Client: How does an antibody grip a site where exposed hydrophobic side chains lie among lysines and aspartates? The target is the KH type-2 domain of GTPase Era from Fusobacterium nucleatum subsp. nucleatum.

Target sequence: TRDEIPHSVAIEIINVERKEGKKDKFDINIYVERDSQKGIIIGKDGKMLKEIGVEARKEIEELLGEKIYLGLWVKVKD

Starting antibody Fv: VH: QVQLQQSGPELVRPGVSVKISCKGSGYTSSYYQMHWVKQSHAESLEWIGVILSFDGVTNYNQKFKDKATMTVDISSSTAYLELARLTSEDSAIYYCARLHYSSDGLGYWGQGTLVTVSS VL: DIVMTQTPKFLLVSAGDKVTITCKASQSVSRYLTWYQQKPGQSPKLLIYYASRRYAGVPDRFTGSGYGTDFTFTISTVQAEDLAVYFCQQSYNILYTFGGGTKVEIK

Folding the sequences together gives this model.
């Protein structure tokens, strides 16, 4: 994303769940430097986080060649 | 201000299922994390799990994976907890709670739903 | 799972006393530690987050401290309305866990 992204953002895959006949589930933490930056990443009504999630899911699906469920979680970096 | 209203008390026989509702109101974002918490007695809170409103992604406490099913209906701002194959050990107060993002804490709680399982 | 061990389980105190409650984690939870108050017949209320930050509207007599595995919650001068059960809770990972609770009673 391009608008109002904090200059320091880190990500981590924190869970991958696989079940036969169902899409794989990926849970990813997005780390921000301060709690005030959470609002920026989430955006109004979660719009920015939804947009980040849509783009991330597309990229992961292209890489893996399969459809997935994606959970995005925003956390303040320690 | 965010308010969470839960469905009323349930008195049920062992072996049946119940479905608890949690309706949100106020100037609530359509994106939220809804958590569910079980309270068996005054000094016992157990985290059941969390569901994301946007896409229904869930994470469950392993203890409750075969007991509880969380769903959301975004259009009605209502989250649901279904408890299956009830036993007396499932008798408890069940809370819905919404995450307060800047704190990572459960900042908004429903009033609780008492589930009593009697033979 | 990260186990949160909370002590003591019970406190009987007089108004004006200092209350100290300890929460220990089975592994580091960094600063991702929250304290809740639950008064009789009510839902829990968030008091302290990130180990030491007061939630909006929480009086100054409530404080928290700690990092990693050892956390402390303090009521500097307890008042009659502070009769409640207090819980710690970790949010370090996506599988939240609560402490066993501390019931505070006022003589």
């Amino acid at each position: 994303t391009r608008d109002e992204i904090p200059h320091s953002v880190a990500i981590e895959i924190i869970n991958v769940e696989r079940k036969e006949g169902k899409k794989d589930k990926f849970d990813i933490n997005i780390y921000v430097e301060r709690d005030s930056q959470k609002g920026i990443i989430i955006g109004k009504d979660g719009k920015m986080l939804k947009e980040i999630g849509v783009e991330a899911r597309k990229e992961i699906e292209e890489l893996l060649g399969e459809k997935i469920y994606l959970g995005l979680w925003v956390k303040v970096k320690d | 201000q965010v308010q969470l209203q839960q469905s009323g008390p349930e008195l049920v026989r062992p072996g049946v299922s119940v479905k608890i509702s949690c309706k949100g109101s106020g100037y609530t974002s359509s994106y939220y994390q809804m958590h569910w918490v079980k309270q068996s007695h005054a000094e016992s809170l157990e985290w059941i799990g969390v569901i994301l409103s946007f896409d229904g992604v869930t994470n469950y406490n392993q203890k409750f994976k075969d007991k509880a099913t969380m769903t959301v209906d975004i259009s009605s701002s209502t989250a649901y907890l279904e408890l299956a194959r009830l036993t007396s050990e499932d008798s408890a107060i069940y809370y819905c709670a919404r995450l307060h993002y800047s704190s990572d804490g459960l900042g908004y709680w429903g009033q609780g739903t008492l589930v009593t399982v009697s033979s | 799972d990260i186990v949160m061990t909370q002590t003591p389980k019970f406190l009987l105190v007089s108004a004006g006393d200092k209350v100290t409650i300890t929460c220990k984690a089975s592994q580091s939870v960094s600063r991702y530690l929250t304290w809740y108050q639950q008064k009789p017949g009510q839902s829990p209320k968030l008091l302290i987050y990130y180990a030491s930050r007061r939630y909006a509207g929480v009086p100054d007599r409530f404080t928290g401290s700690g990092y990693g595995t050892d956390f402390t919650f303090t009521i500097s001068t307890v008042q009659a309305e502070d009769l409640a059960v207090y819980f710690c809770q970790q949010s370090y990972n996506i599988l939240y866990t609560f402490g066993g609770g501390t019931k505070v009673e006022i003589k």

Consultant: It has to cover nonpolar surface while leaving charged groups with partners or water. All structures and binding outcomes here are computational estimates, and none has been measured. Numbering is sequential along each chain, without an antibody scheme.

Client: How does heavy-chain Y101E + light-chain S91G rank against the start?

Consultant: Above it in predicted binding, so it becomes the running best. The start has no reliable docking arrangement. Now light-chain Gly91, in CDR-L3, makes a backbone hydrogen bond to target Lys75, while heavy-chain Glu101, in CDR-H3, grazes target Lys38. An acid plausibly suits that lysine, and glycine may make room, but their contributions cannot be separated.

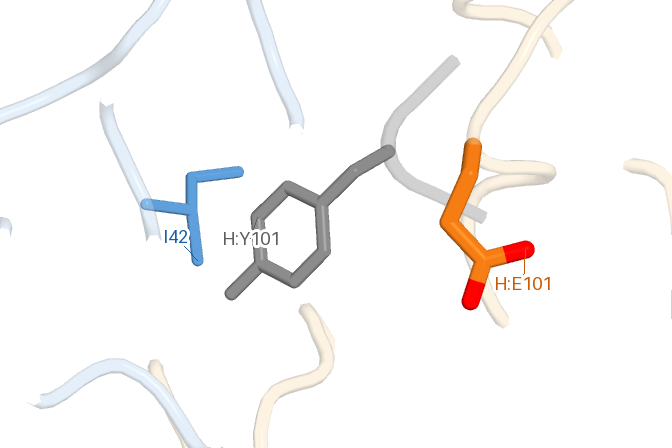
Heavy-chain Y101E is shown near target Ile42, with the old side chain gray, the new one orange and target residues blue. Here and below, any dashes link polar atoms that lie close in one sampled model; the text follows the consensus of the predictions, so the two can differ.

Client: Does light-chain Y32N + N93S damage the interface?

Consultant: Yes, predicted binding suffers greatly, and no dependable pose remains. In the running best, Tyr32 of CDR-L1 lies against target Lys75 and Asp78 and hydrogen-bonds to the backbone of Val76 and Asp78. Asn93 of CDR-L3 touches target Ile14 and hydrogen-bonds to Asn29. Shorter replacements may fail to reach these partners.

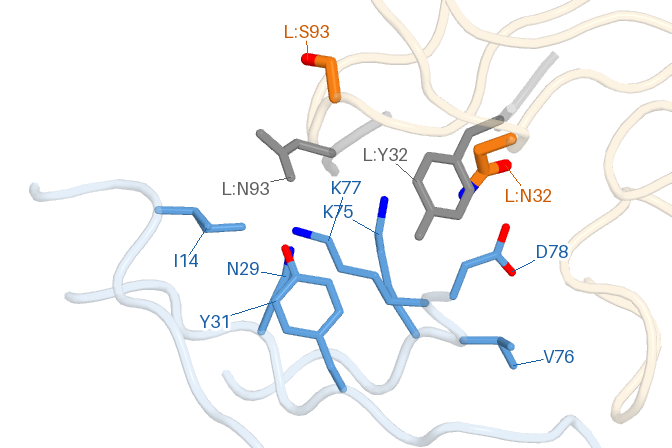
Light-chain Y32N + N93S is shown with target Ile14, Asn29, Lys75 and Asp78.

Client: Does heavy-chain F54Y + light-chain Y32D hold the target more firmly?

Consultant: No, less firmly in the prediction, with the docking uncertain. Phe54 of CDR-H2 normally rests on target Leu49 and Lys50. Tyrosine keeps that ring, whereas aspartate removes the ring of light-chain Tyr32, making it the likelier, though unproven, cause.

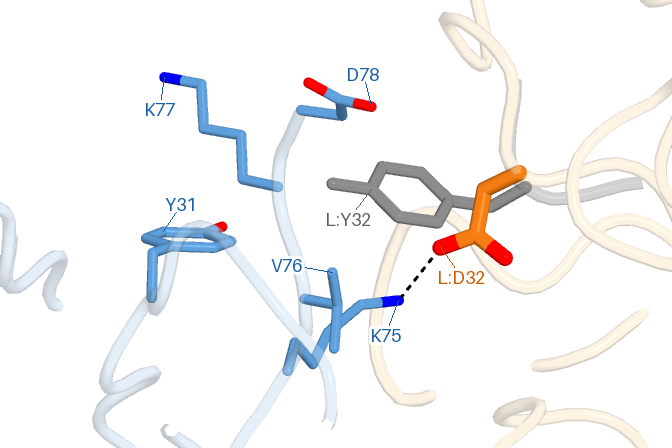
Light-chain Y32D is shown with target Lys75 through Asp78.

Client: Where does heavy-chain S102K + light-chain R31F rank?

Consultant: Far above the running best in predicted binding, and both substitutions carry forward. Two glancing contacts become packing: Lys102 of CDR-H3 against target Asp35, and Phe31 of CDR-L1 against target Asp78. Heavy-chain Glu101 also gains a salt bridge to target Lys38. Closer fit and charge pairing apparently outweigh losing light-chain Tyr32's packing on target Asp78 and light-chain Tyr50's hydrogen bond to target Asp35.

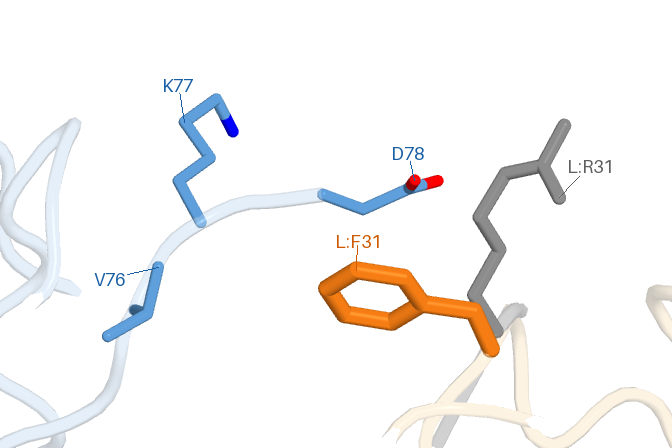
Light-chain R31F is shown with target Val76, Lys77 and Asp78.

Client: Does heavy-chain F54I + light-chain R53K harm binding?

Consultant: No, predicted binding holds about level, so the running best stays. Heavy-chain Phe54 covers target Gly46, Leu49 and Lys50; isoleucine keeps the Leu49 contact and makes a backbone hydrogen bond to Lys50, suggesting the ring is dispensable. Neither side chain at position 53 of CDR-L2 steadily touches the target.

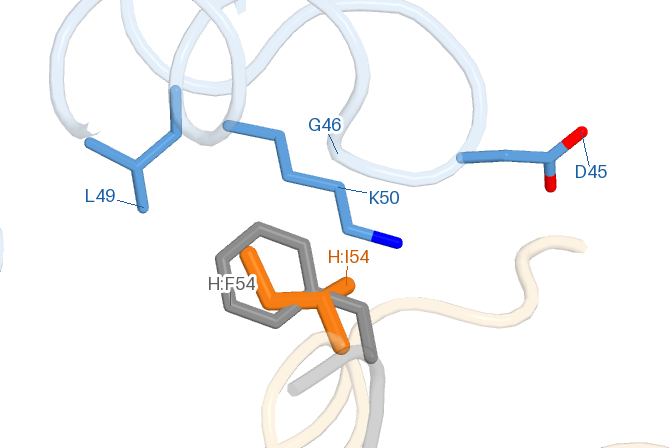
Heavy-chain F54I is shown with target Gly46, Leu49 and Lys50.

Client: Is the target held more firmly with heavy-chain F54I + light-chain S30G + Y96R?

Consultant: Yes, more firmly as modelled, and this becomes the running best. Heavy-chain Ile54 rests on target Leu49 and Lys50. Light-chain position 30, in CDR-L1, loses its hydrogen bond to target Asp78, while light-chain Tyr32 regains packing there. Arg96 of CDR-L3 replaces an unengaged tyrosine and puts positive charge near target Lys75, normally a liability. These contacts do not readily explain the gain.

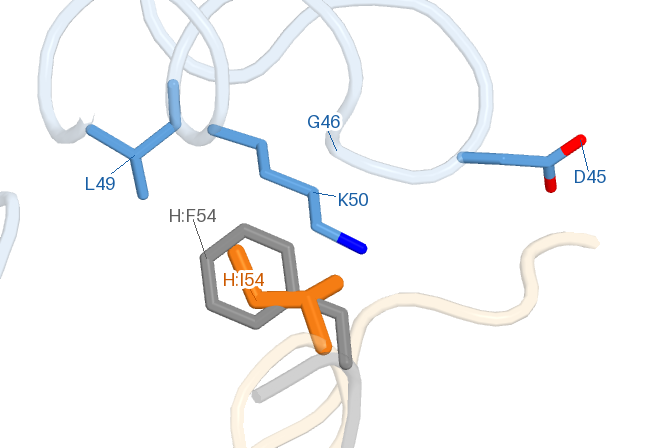
Heavy-chain F54I is shown beside target Asp45, Gly46, Leu49 and Lys50.

Client: How should heavy-chain E101F + light-chain Y32D be ranked?

Consultant: Far below the running best in predicted binding. Heavy-chain Phe101 touches target Ile42 but forfeits the salt bridge to Lys38. Light-chain Asp32 trades tyrosine's packing and hydrogen bonds for a salt bridge to target Lys75, apparently too little compensation.

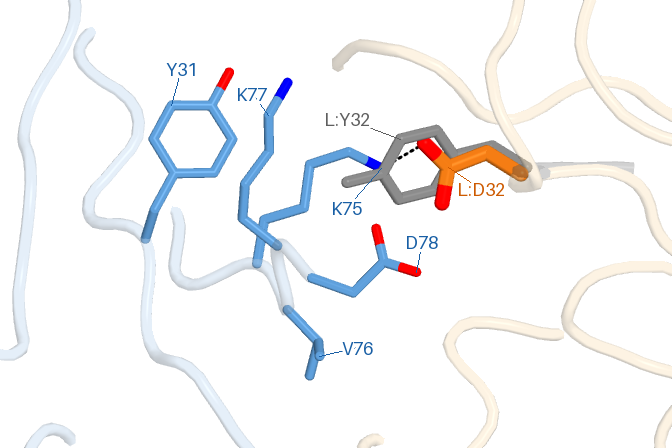
Light-chain Y32D is shown beside target Lys75, Val76 and Asp78.

Client: Does heavy-chain Y31P + V50T + L52F weaken the interface?

Consultant: Yes, predicted binding suffers greatly, and the pose shifts. Tyr31 of CDR-H1 covers target Ile42, Gly46 and Leu49, whereas proline makes no lasting contact, and heavy-chain Ser30 releases target Asp45. In CDR-H2, Thr50 and Phe52 still meet target Trp73, with Phe52 adding target Gly71 and Leu72. Losing the CDR-H1 grip may be the main cost.

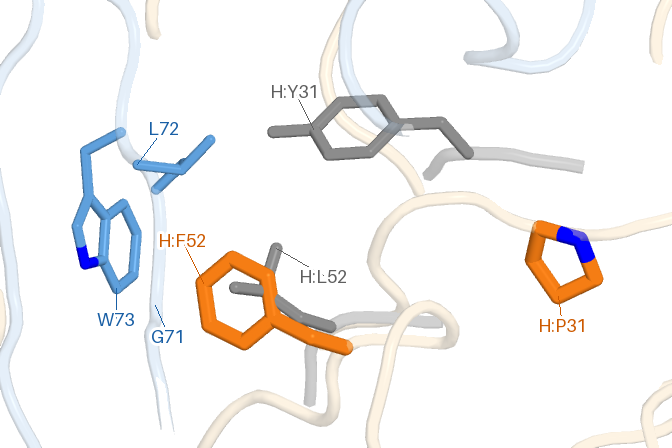
Heavy-chain Y31P + L52F is shown with target Gly71 through Trp73, the old binder overlaid on the new pose.

Client: Does heavy-chain V57E + light-chain Y50L + I94K give a firmer hold?

Consultant: No, a much weaker one is predicted, without a trustworthy pose. In the running best, Val57 of CDR-H2 touches target Gly71, Ile94 of CDR-L3 sits against target Ile14, Asp27 and Trp73, and Tyr50 of CDR-L2 only brushes target Val76. Pressing charges onto the target's strands may cost too much in lost hydration.

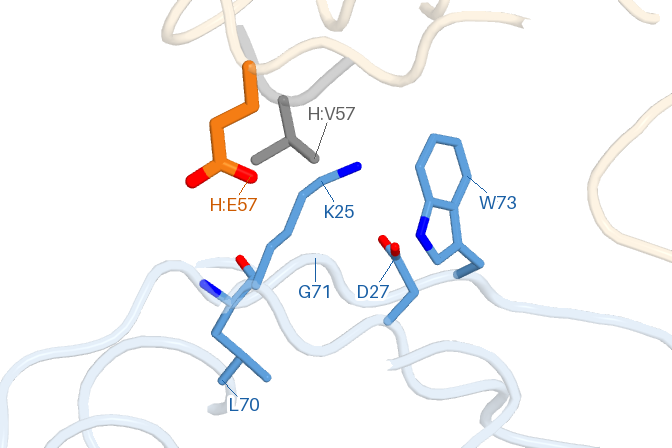
Heavy-chain V57E is overlaid on the earlier design's pose, near target Lys25, Gly71 and Trp73.

Client: Where does heavy-chain S30R + light-chain N93H stand?

Consultant: About level in predicted binding, so neither is kept. Arg30 of CDR-H1 loses serine's side-chain hydrogen bond to target Asp45 but retains the backbone bond and packing. Light-chain His93 gives up target Ile14, while heavy-chain Ile54 gains a backbone hydrogen bond to target Lys50. The lost contacts seem minor or offset.

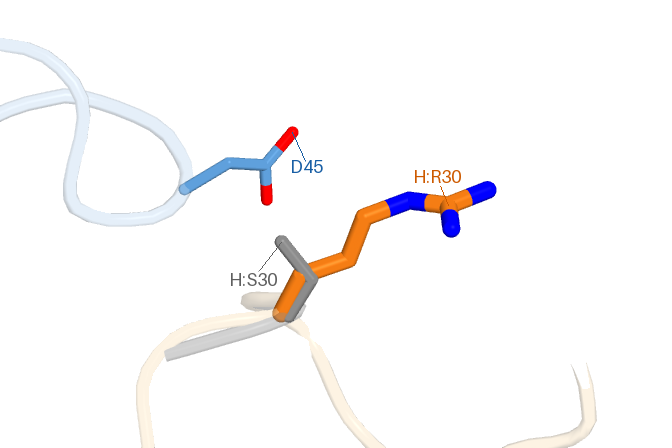
Heavy-chain S30R is shown with target Asp45.

Client: Does heavy-chain I54F + E101Y + light-chain N93S hurt binding?

Consultant: Yes, severely, according to the prediction. Heavy-chain Phe54 keeps isoleucine's partners, but heavy-chain Tyr101 exchanges the salt bridge with target Lys38 for contact with Ile42. Light-chain Ser93 leaves target Ile14, and packing on target Asp35 and Asp45 also disappears. The missing acid is a plausible contributor.

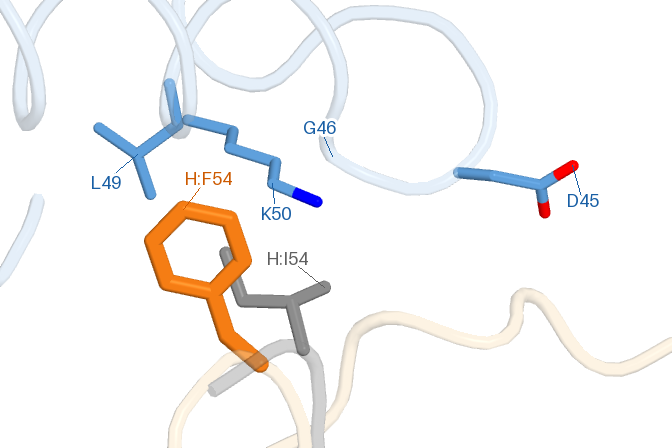
Heavy-chain I54F is shown with target Leu49 and Lys50.

Client: Does light-chain F31K + Y32H bind more tightly?

Consultant: No, much less tightly as modelled. Light-chain Lys31 merely skims the target's end, where phenylalanine packs. Light-chain His32 still touches target Lys75 and hydrogen-bonds to Asp78, but lacks tyrosine's bonds to the target backbone. Heavy-chain Glu101 loses its salt bridge too, so the disturbance appears to spread.

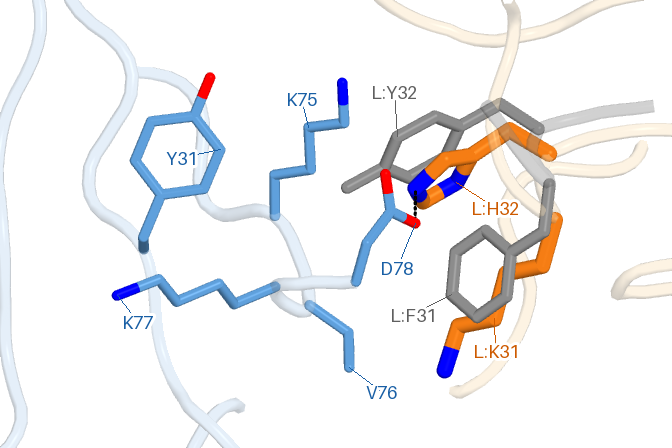
Light-chain F31K + Y32H is shown with target Lys75 through Asp78.

Client: How does heavy-chain E101Y + K102S compare with the running best?

Consultant: It falls below in predicted binding. Both positions revert to their starting residues. Tyrosine keeps the backbone hydrogen bond to target Lys38 and leans against it, but cannot form the salt bridge; serine scarcely reaches target Asp35. This suggests the target helix prefers complementary charges on CDR-H3.

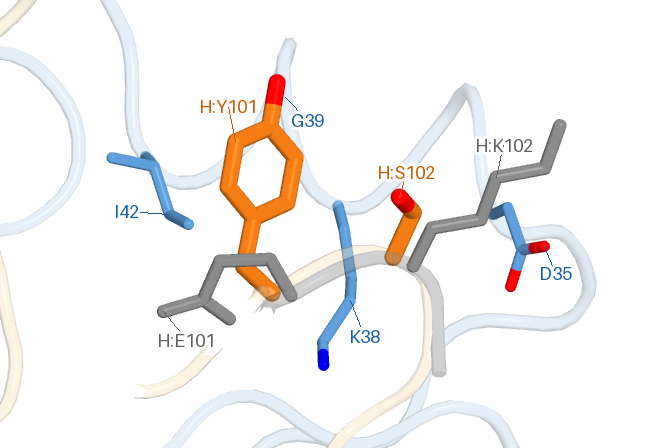
Heavy-chain E101Y + K102S is shown with target Asp35, Lys38 and Ile42.

Client: Does heavy-chain V50G + light-chain F31E + Y92H impair the interface?

Consultant: Yes, predicted binding suffers greatly, and no convincing placement emerges. Glycine removes a side chain that contacts target Trp73, and glutamate puts an acid where phenylalanine meets target Asp78. A cavity and charge repulsion are both plausible. Tyr92 of CDR-L3 only grazes target Lys75, so its part is unclear.

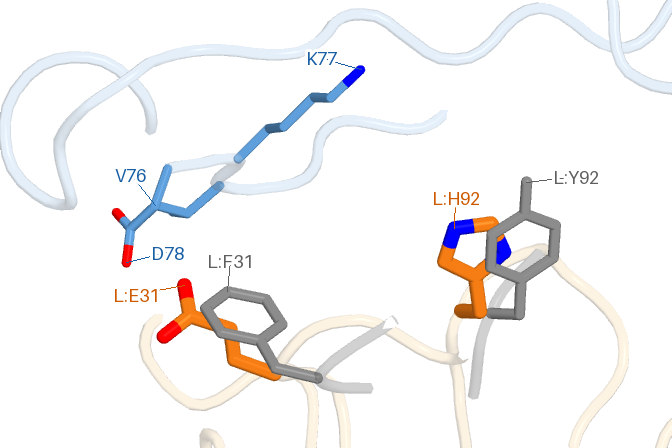
Light-chain F31E + Y92H is shown with target Val76 through Asp78.

Client: Is the grip firmer with heavy-chain E101Y + light-chain Y32S?

Consultant: No, it is expected to be far weaker, and the pose is unresolved. The pair removes both the acid facing target Lys38 and the ring lying against target Lys75 and Asp78, probably loosening two anchors at once.

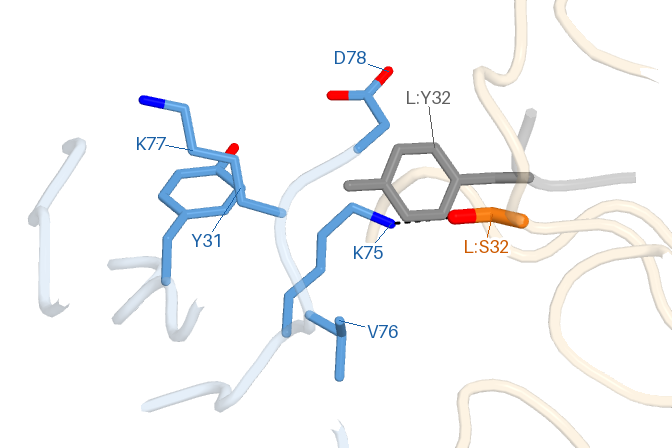
Light-chain Y32S is shown with target Lys75 through Asp78.

Client: How does heavy-chain Y31W + light-chain Y32F rank?

Consultant: Below the running best in predicted binding. Tryptophan still covers target Ile42, Gly46 and Leu49, and phenylalanine still meets target Lys75 and Asp78. However, the hydrogen bonds to the target backbone at Val76 and Asp78 vanish. That points to light-chain Tyr32's hydroxyl, although tryptophan may contribute, and heavy-chain Ser30 also loses packing on target Asp45.

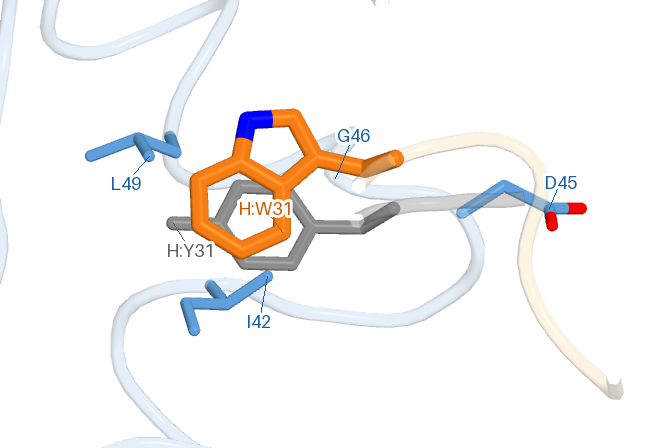
Heavy-chain Y31W is shown with target Ile42, Gly46 and Leu49.

Client: Does heavy-chain T58I + light-chain Y50K damage binding?

Consultant: Yes, binding is predicted to suffer. Position 58 of CDR-H2 keeps its backbone hydrogen bond to target Lys25, and light-chain Lys50 exchanges a faint contact with target Val76 for a salt bridge to Asp35. The contacts leave this decline unexplained.

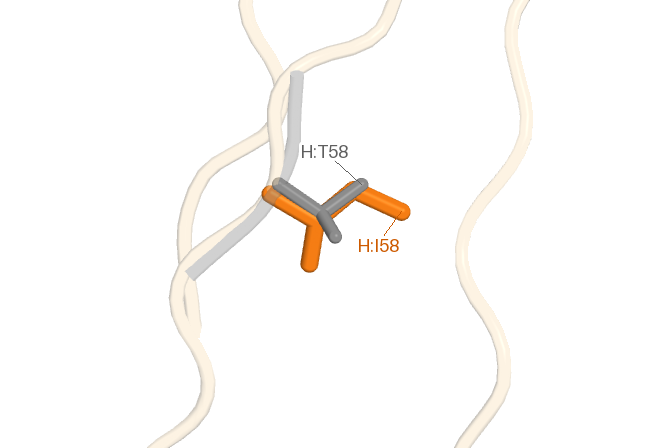
Heavy-chain T58I is shown with no target residue near enough to draw.

Client: Does heavy-chain Y31R + T58I leave the target more firmly bound?

Consultant: No, far less firmly in the prediction, with a shifted pose. Heavy-chain Ile58 retains the backbone bond, but arginine abandons tyrosine's patch on target Ile42, Gly46 and Leu49, and heavy-chain Ser30 separates from target Asp45. A charged side chain probably suits that nonpolar patch poorly.

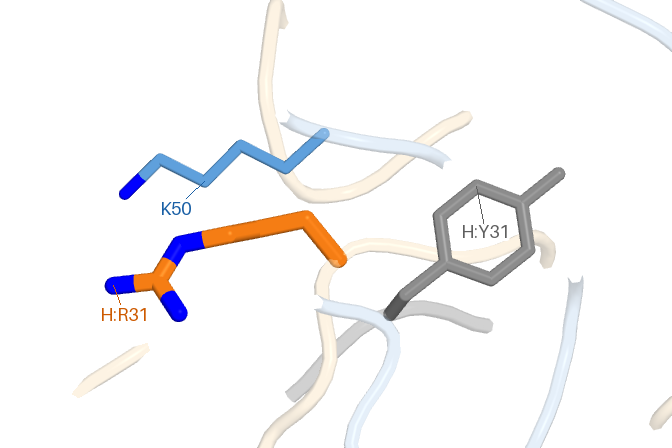
Heavy-chain Y31R is shown with target Lys50, the old binder overlaid on the new pose.

Client: Which design is best overall?

Consultant: The one carrying heavy-chain F54I + Y101E + S102K and light-chain S30G + R31F + S91G + Y96R. Its predicted binding is far better than the start's, and its interface is confidently modelled.

Final sequence: VH: QVQLQQSGPELVRPGVSVKISCKGSGYTSSYYQMHWVKQSHAESLEWIGVILSIDGVTNYNQKFKDKATMTVDISSSTAYLELARLTSEDSAIYYCARLHEKSDGLGYWGQGTLVTVSS VL: DIVMTQTPKFLLVSAGDKVTITCKASQSVGFYLTWYQQKPGQSPKLLIYYASRRYAGVPDRFTGSGYGTDFTFTISTVQAEDLAVYFCQQGYNILRTFGGGTKVEIK

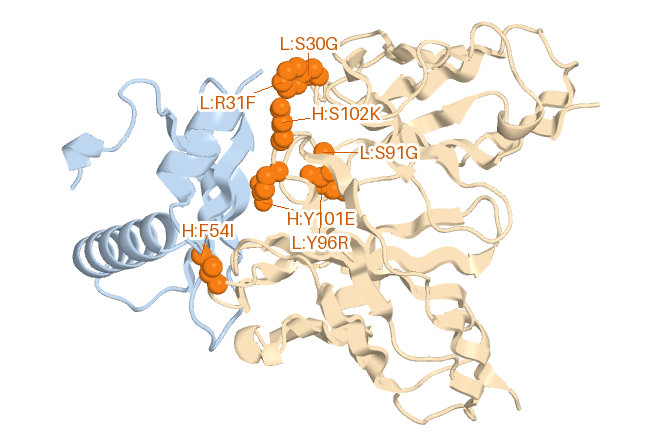
The whole final complex shows the target pale blue, the binder pale orange and side chains differing from the start as orange spheres.

Client: What does this target want from a binder?

Consultant: The predictions favor aromatic rings on two patches: heavy-chain Tyr31 over target Ile42, Gly46 and Leu49, and light-chain Phe31 and Tyr32 at the target's end, with the tyrosine hydroxyl reaching its backbone. They favor nonpolar side chains around target Trp73, supplied by heavy-chain Val50 and Leu52 and light-chain Ile94. The favored CDR-H3 has matched charges, with Glu101 facing target Lys38, Lys102 facing target Asp35 and Asp104 facing target Lys75, which also bonds to the small light-chain Gly91. Heavy-chain positions 30 and 54 look more tolerant.

Because substitutions come in groups, individual preferences remain inferences. Still, the predictions argue against removing those rings or that hydroxyl, charging the nonpolar contacts, replacing heavy-chain Glu101 with an aromatic residue, or assuming that any new salt bridge is an improvement.